# Fitting an antibody to the charged helix of a DUF1902 protein

Charged side chains are well served by water, so a binder that covers them has to offer something in return. This site, on a DUF1902 domain-containing protein from Hyphomicrobiales, posed that problem along a helix that mixes acids and arginines with nonpolar residues. All structures and outcomes here were computed, and none was tested in the lab.

Target sequence: MSEKLRVICYQDHGVWLAQALEHDICVQADSLDDLYGRLEVAVRLESESGGLDNIAPAPAHFQRMWDKKAGSYTPMSANSDHYEMALAA

Starting antibody Fv: VH: EVKLVESGGGLVKPGGSLKLSCAASGFTLSSYNMSWVRQTADKRLEWVASIFSDGFIVYSGSVKGRFTISRDIARNILYLQMSSLRSEDTAMYYCARRISGDDDKEYWGQGTLVTVSA VL: DVVVTQTPLSLPVSLGDQASISCRSSQSALTAFGINLLEWYLQKPGQSPKLLIYKASNRASGVPDRFSGSGSGTDFTLKISRVEAEDLGVYYCFQNRLDLSTFGGGTKLEIK

Backbone model:
Amino acid sequence: MSEKLRVICYQDHGVWLAQALEHDICVQADSLDDLYGRLEVAVRLESESGGLDNIAPAPAHFQRMWDKKAGSYTPMSANSDHYEMALAA
Amino acid sequence: EVKLVESGGGLVKPGGSLKLSCAASGFTLSSYNMSWVRQTADKRLEWVASIFSDGFIVYSGSVKGRFTISRDIARNILYLQMSSLRSEDTAMYYCARRISGDDDKEYWGQGTLVTVSA
Amino acid sequence: DVVVTQTPLSLPVSLGDQASISCRSSQSALTAFGINLLEWYLQKPGQSPKLLIYKASNRASGVPDRFSGSGSGTDFTLKISRVEAEDLGVYYCFQNRLDLSTFGGGTKLEIK
């Protein structure tokens, strides 16, 4: 059983963004294929340098975005997605 | 016509430095993800470093801290600055224009040979 | 640390035979976004590598349909339905995993 990190992915003006929830880590890329790898590296580097426990959760707005995507709501963003990312090495 | 031409390889002693160039033509280098890949004499391939179109840079663990990838956008040249060279860095070095987005075409140069020997 | 293992190391065939090459990775190539970042390359003698397959199963532009890739996660296969002389060379799989990106050790396709 692996630990997981909840991630919201969305597109803003043609740029992909990925925002983790449990730790305030955000990356961007020009493509979705590149986005996952960049988040994985960012999470690994933060884990190695000081540990993730020192990084506060994402702003509450992102938790509300996660909750609203799971329930009934009219999305204001065109391409928000909810993902889980393993925290394996 | 897309073309990549590596140069700058040669014989160097351990601990030495060498700078490789990759001259790109037929496309704008900064619009693509670019990589250096090396091939040792036993034909094994190893990815070395990448610079993404947006300037994001990543290195393999085997070269991190010793090699620097960069580009001169005005001259359309990709570079690999190699320092603290070791015998295991001996290889044919290729530059590549990686697939990305809507483009499924990938291009590699002919390679330039780097030999690290006492 | 990612280890990518190809089998077999050498694959002798007759022209017209089917060929099958296996690639196994110590870590899954399937991203949280549902994409297998696994590529296949052919290097012919005296040439640089050329991309055949990306995202496990997509043929690159200009690659004949006798080449097919399959698999997901940690196990992947490249098949050549009818080997032609131009297909001879060394095949590599590659896991695109940013700073952990790793090539397999190679499989030499050669005529009996």

Numbering is sequential along each chain and follows no antibody scheme. Binder residues carry VH or VL, and all others belong to the target. Each step was built on, and compared with, the working design, the best one so far.

## The rims of the interface

Step 1 changed VH phenylalanine 52 to isoleucine, VH phenylalanine 56 to tyrosine, VL phenylalanine 33 to leucine and VL arginine 97 to phenylalanine. At first pass, the set was predicted to hurt binding. Both VH rings had rested on Arg38, VL Phe33 had nestled among Cys9, Leu32, Leu35, Tyr36 and Tyr83, and VL Arg97 had formed a salt bridge with Glu40. The variant could not be placed reliably, and no single substitution could be blamed.

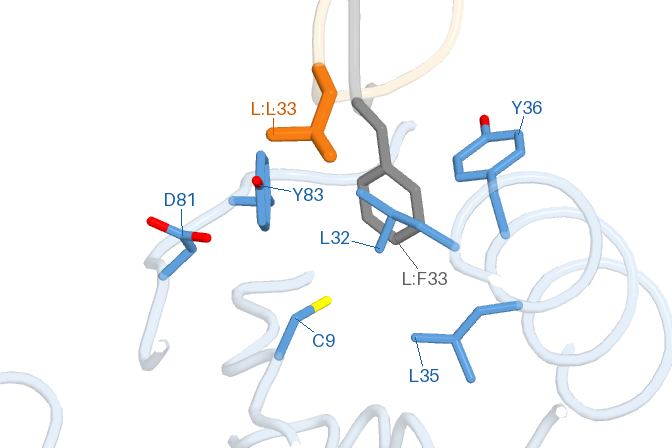
VL phenylalanine 33 to leucine near Leu32, Tyr36 and Tyr83, overlaid on the earlier pose, with the old side chain gray, the new one orange and target residues blue. Dashes in these pictures mark polar contacts in a single prediction; only those that persist from model to model count as bonds in the text.

Step 2 changed VH asparagine 33 to aspartate, VH phenylalanine 56 to tyrosine, VL alanine 32 to tyrosine and VL glycine 34 to threonine. This variant was predicted to enhance affinity and became the working design. Where the CDR-L1 alanine had touched only Tyr36, VL Tyr32 also reached Tyr73, Pro75 and Met85, and hydrogen-bonded to the Met85 backbone. VL Thr34 found Met76, and VH Tyr56 stayed against Arg38.

There were costs. VH position 33 gave up its hydrogen bond to Asp34, and as the pose shifted, VL Thr31 left Tyr36 and VL Phe33 left Cys9 and Tyr83. The gain belonged to the set as a whole.

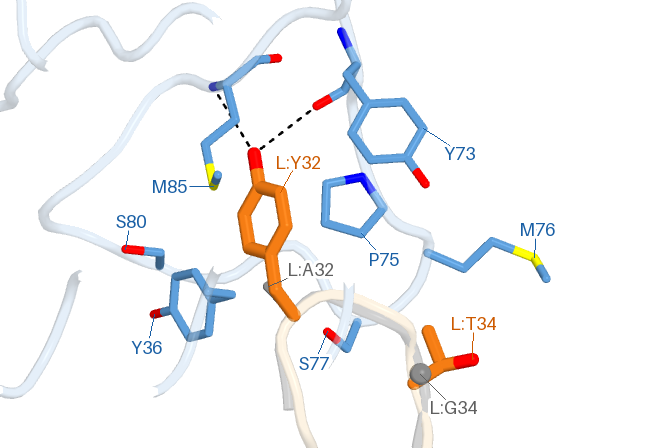
VL alanine 32 to tyrosine and glycine 34 to threonine beside Tyr36, Tyr73, Met76 and Met85, with the old binder overlaid on the new pose.

## CDR-H2 and Arg38

Step 3 returned VH tyrosine 56 to phenylalanine. The modelled complex was likely looser than with the working design. The tyrosine had lain against Arg38, and without its hydroxyl no dependable pose emerged. A more polar ring may suit this charged neighborhood, though the contacts showed no specific partner for the hydroxyl.

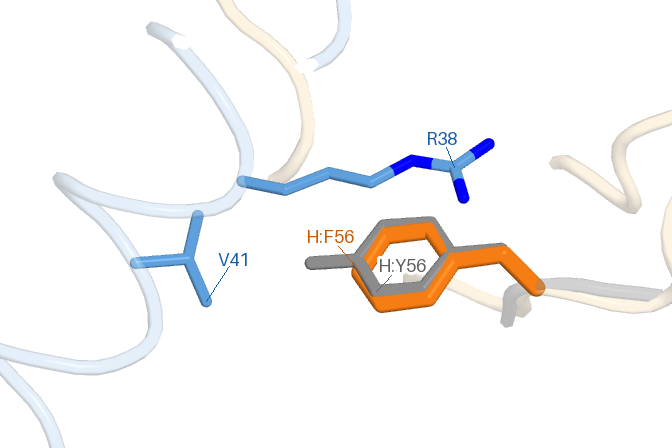
VH tyrosine 56 to phenylalanine beside Arg38 and Val41.

Step 4 changed VH aspartate 54 to alanine, and predicted binding worsened sharply. The aspartate had paired with Arg38 while sitting close to the like charge of Asp30. Alanine removed both attraction and repulsion, and the binder's placement became uncertain, suggesting that the salt bridge outweighed the awkward neighbor.

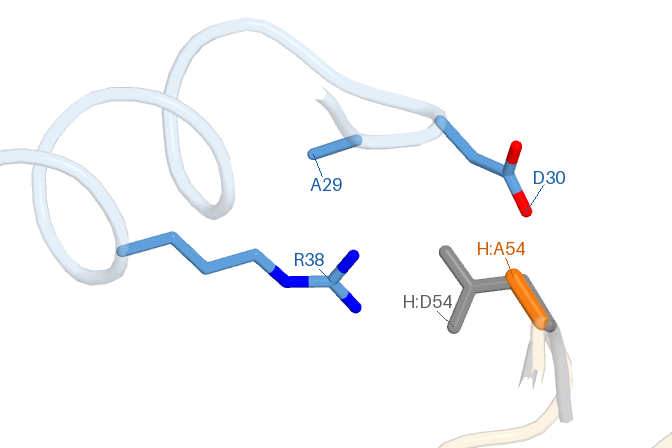
VH aspartate 54 to alanine near Asp30 and Arg38, overlaid on the earlier pose.

## CDR-L1 and the helix

Step 5 changed VH tyrosine 56 to phenylalanine, VL tyrosine 32 to leucine, VL threonine 34 to glycine and VL arginine 97 to leucine. Together they seemed to hurt predicted binding badly. The old side chains had engaged Arg38, the patch around Tyr36, Met76 and Glu40, respectively. Each replacement shed a polar group, and no convincing complex remained.

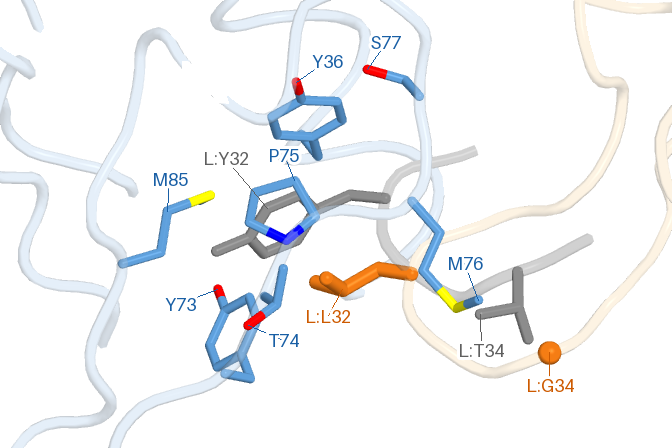
VL tyrosine 32 to leucine and threonine 34 to glycine near Tyr36, Tyr73, Met76 and Met85.

Step 6, VL threonine 31 to proline, was predicted to lower affinity greatly. In the working design, the threonine leaned on Asp33 and hydrogen-bonded to it. Proline has neither a hydroxyl nor a backbone NH to donate, and it constrains the loop. Either effect could explain why the variant found no settled position.

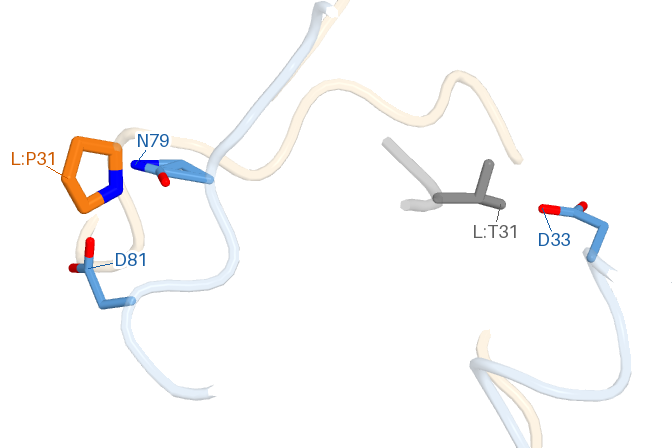
VL threonine 31 to proline near Asp33 and Asn79, overlaid on the earlier pose.

## Around Asp30, Arg38 and Val41

Step 7 changed VH aspartate 54 to tryptophan, VH tyrosine 56 to leucine, VL arginine 97 to threonine and VL leucine 98 to valine. The computed complex was likely far looser, with no trustworthy pose. The set removed the charges that paired with Arg38 and Glu40, took the ring off Arg38, and shortened the CDR-L3 side chain covering Gly37, Arg38 and Val41. Their separate costs could not be untangled.

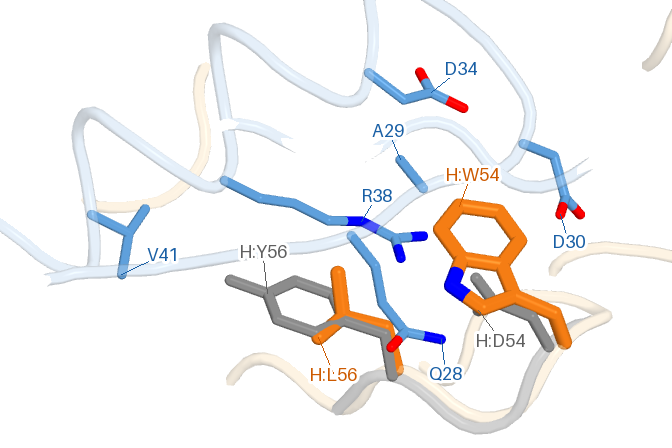
VH aspartate 54 to tryptophan and tyrosine 56 to leucine near Asp30, Arg38 and Val41, overlaid on the earlier pose.

Step 8 changed VH aspartate 54 to glycine, and the predicted verdict on binding was much worse. Glycine, like alanine, offered Arg38 no charge, and the pose was again unresolved. Extra backbone freedom apparently could not replace the salt bridge.

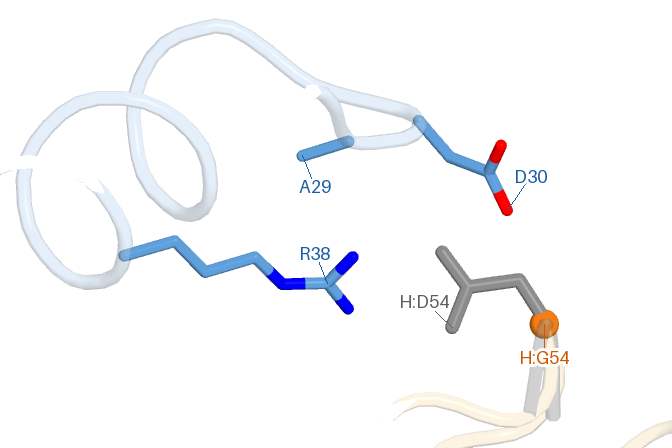
VH aspartate 54 to glycine beside Ala29, Asp30 and Arg38, overlaid on the earlier pose.

Step 9 changed VH aspartate 54 to glutamate, which also looked very damaging to predicted binding. The charge survived, yet no reliable pose did. An extra methylene may carry the carboxylate out of line with Arg38 or toward Asp30. With alanine and glycine, this suggested a need for both negative charge and short reach.

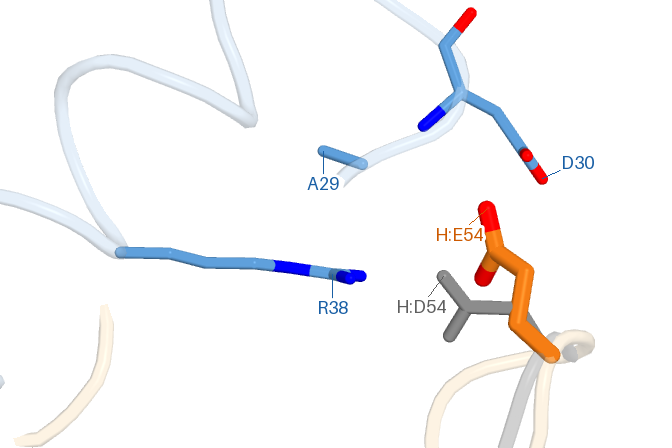
VH aspartate 54 to glutamate with Asp30 and Arg38, overlaid on the earlier pose.

Step 10 changed VH phenylalanine 52 and tyrosine 56 both to tryptophan, VL threonine 34 to glutamine and VL aspartate 99 to asparagine. The variant was classed as strongly affinity-lowering in the prediction. VH Phe52 had only grazed Arg38, VH Tyr56 had rested on it, and VL Thr34 had touched Met76. VL Asp99 had met Val41 and paired with Arg44. Crowding by bigger rings or the loss of that charge might explain the result, but there was no clear pose to inspect.

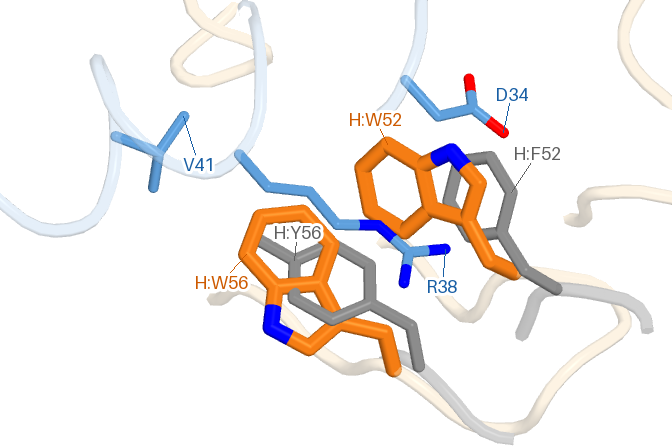
VH phenylalanine 52 and tyrosine 56 to tryptophan near Asp34, Arg38 and Val41.

Step 11 changed VH tyrosine 56 to isoleucine. The predicted complex was likely much looser, and its arrangement was uncertain. A branched aliphatic group lacks the flat face that a ring can offer Arg38. Since phenylalanine had cost less, both ring and hydroxyl seemed to contribute.

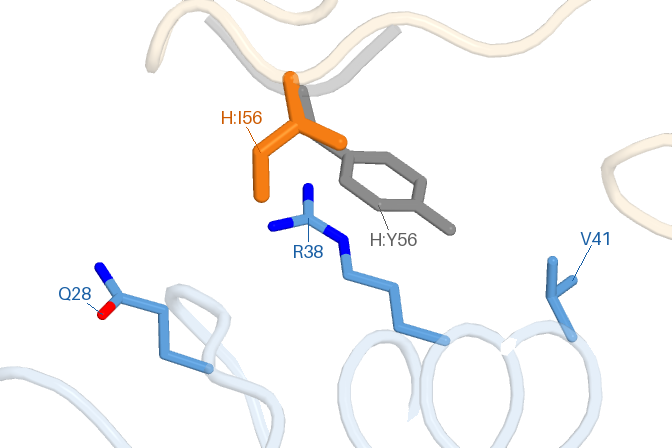
VH tyrosine 56 to isoleucine near Gln28, Arg38 and Val41, overlaid on the earlier pose.

Step 12 changed VL leucine 98 to aspartate, and computed binding worsened greatly. The leucine had covered Gly37, Arg38 and Val41, whereas the variant had no well-defined fit. Despite the nearby arginine, this spot probably behaves as a nonpolar surface, where a carboxylate would lose its water for little return.

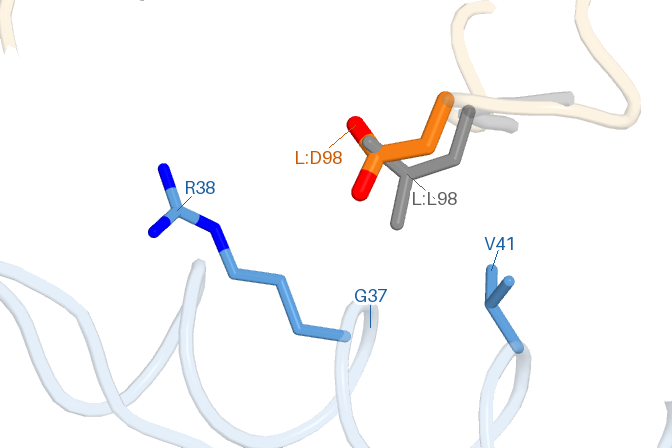
VL leucine 98 to aspartate beside Gly37, Arg38 and Val41, overlaid on the earlier pose.

## Asp33 and the surface around Tyr36

Step 13 changed VL isoleucine 35 to asparagine. It appeared to help predicted binding greatly and was carried forward. The isoleucine had hardly brushed Asp33, while the asparagine sat against it and formed a hydrogen bond. An amide can stand in for some of the water a carboxylate loses, which a hydrocarbon cannot. VL Thr31 also regained Tyr36 and VL Phe33 reached Met85, so the benefit may have spread through CDR-L1.

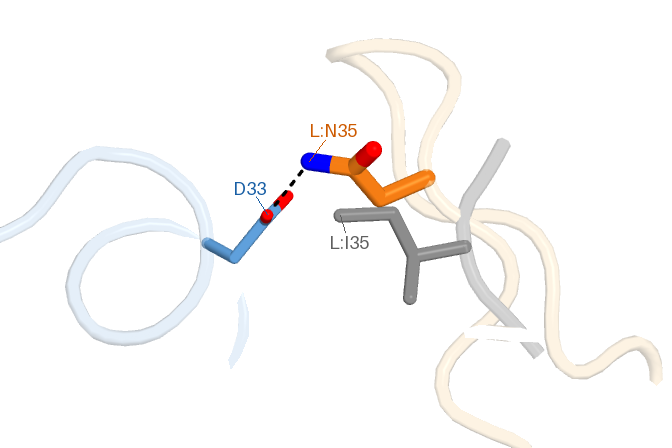
VL isoleucine 35 to asparagine beside Asp33.

Step 14 changed VH serine 53 to tyrosine, VH tyrosine 56 to glutamate, VL leucine 30 to phenylalanine and VL arginine 97 to glycine. This variant was predicted to lower affinity steeply. The serine had only skimmed Asp30, and the leucine had rested on Asn79. The other substitutions removed the ring on Arg38 and the salt bridge to Glu40, both plausible costs, but no credible pose was available to confirm either.

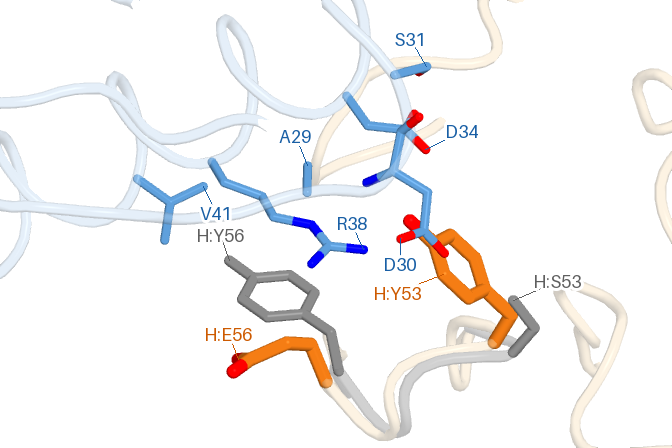
VH serine 53 to tyrosine and tyrosine 56 to glutamate near Asp30, Asp34 and Arg38, overlaid on the earlier pose.

Step 15 changed VL tyrosine 32 to leucine on its own. The modelled complex was likely looser than with the working design. Leucine kept Tyr36 and Met85 but lost Tyr73, Ser80 and the hydrogen bond to the Met85 backbone. VL Thr31 slipped off Tyr36, and VL Phe33 off both Tyr36 and Met85. The tyrosine's reach and polar tip seemed to help seat its neighbors too.

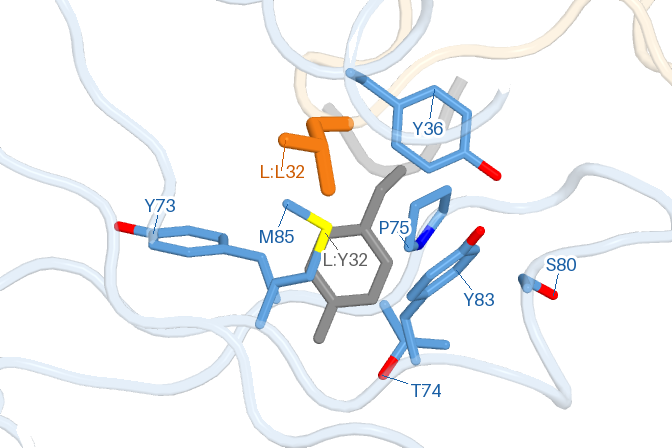
VL tyrosine 32 to leucine among Tyr36, Tyr73, Ser80 and Met85.

## CDR-L3 and its neighboring loops

Step 16 changed VL leucine 98 to methionine. Predicted binding improved, and this became the working design. Methionine kept Gly37, Arg38 and Val41 and extended to Asp34. Elsewhere, VL Leu30 gained Ser77 and VL Phe33 gained Tyr73. A longer, flexible nonpolar chain probably followed the helix more closely, consistent with aspartate's poor showing here.

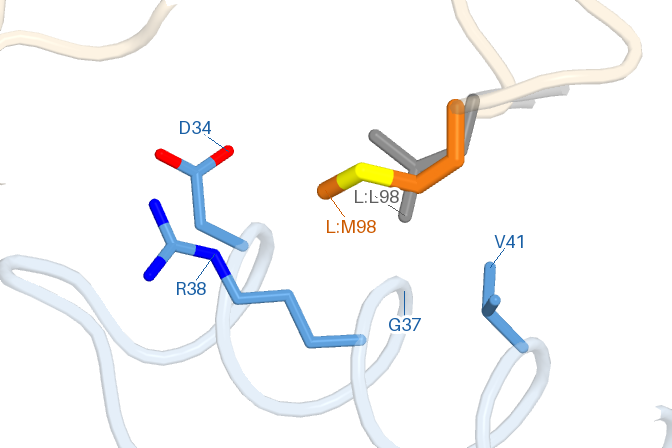
VL leucine 98 to methionine beside Asp34, Gly37, Arg38 and Val41.

Step 17 changed VH tyrosine 56 to leucine, VL leucine 30 to phenylalanine, VL tyrosine 32 to glutamine and VL arginine 97 to leucine. The set looked very harmful to predicted binding. The binder adopted a different pose, with VH Leu56 on Gly37, Arg38 and Val41. VL position 30 lost Ser77 and its backbone hydrogen bond to Asn79, and the Glu40 salt bridge vanished. VL Gln32 merely grazed Asp24, Cys26 and Glu46, abandoning the tyrosine's broad patch and its hydrogen bonds to the Tyr73 and Met85 backbones.

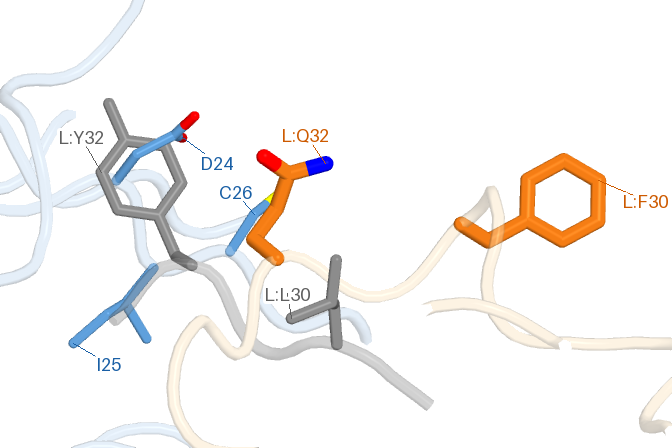
VL tyrosine 32 to glutamine and leucine 30 to phenylalanine with Asp24, Ile25 and Cys26, the old binder overlaid on the new pose.

## What this target wants from a binder

The best design overall came from step 16. It had a confidently modelled interface and was predicted to bind far better than the start. It carried Asp33 and Tyr56 in VH, and Tyr32, Thr34, Asn35 and Met98 in VL.

Final design: VH: EVKLVESGGGLVKPGGSLKLSCAASGFTLSSYDMSWVRQTADKRLEWVASIFSDGYIVYSGSVKGRFTISRDIARNILYLQMSSLRSEDTAMYYCARRISGDDDKEYWGQGTLVTVSA VL: DVVVTQTPLSLPVSLGDQASISCRSSQSALTYFTNNLLEWYLQKPGQSPKLLIYKASNRASGVPDRFSGSGSGTDFTLKISRVEAEDLGVYYCFQNRMDLSTFGGGTKLEIK

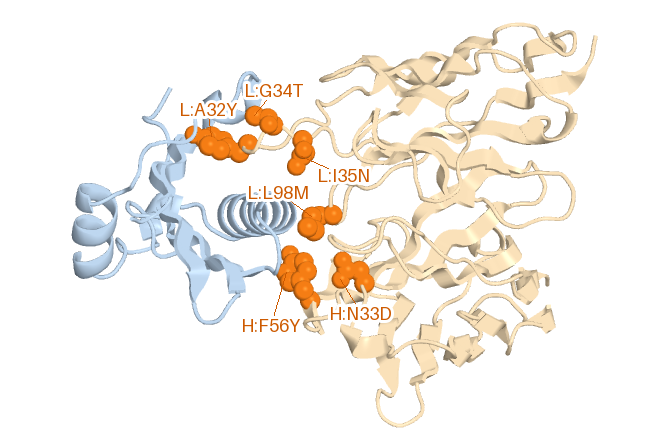
The whole final complex, with the target pale blue, the binder pale orange and side chains that differ from the start as orange spheres.

The predictions favored hydrogen-bonding partners for Asp33, supplied by VL Thr31 and Asn35. Beside them, they favored a tyrosine at VL 32, spanning Tyr36, Tyr73 and Met85 and bonding to the target's backbone. Arg38 was best served by a short acid at VH 54 and a tyrosine at VH 56, and the surface around Gly37 and Val41 by a flexible nonpolar chain at VL 98.

VL Arg97 and Asp99 kept their salt bridges to Glu40 and Arg44, and VH Phe52 and VL Phe33 supplied further packing, but none was tested alone. Nor were VL Thr34 and VH Asp33, the latter ending up near the like charge of Asp34.

The predictions argued against proline at VL 31, an acid at VL 98, trimming the tyrosines at VL 32 or VH 56, and neutralizing or lengthening VH Asp54. At this site, even swaps as modest as aspartate to glutamate or tyrosine to phenylalanine carried a computed cost.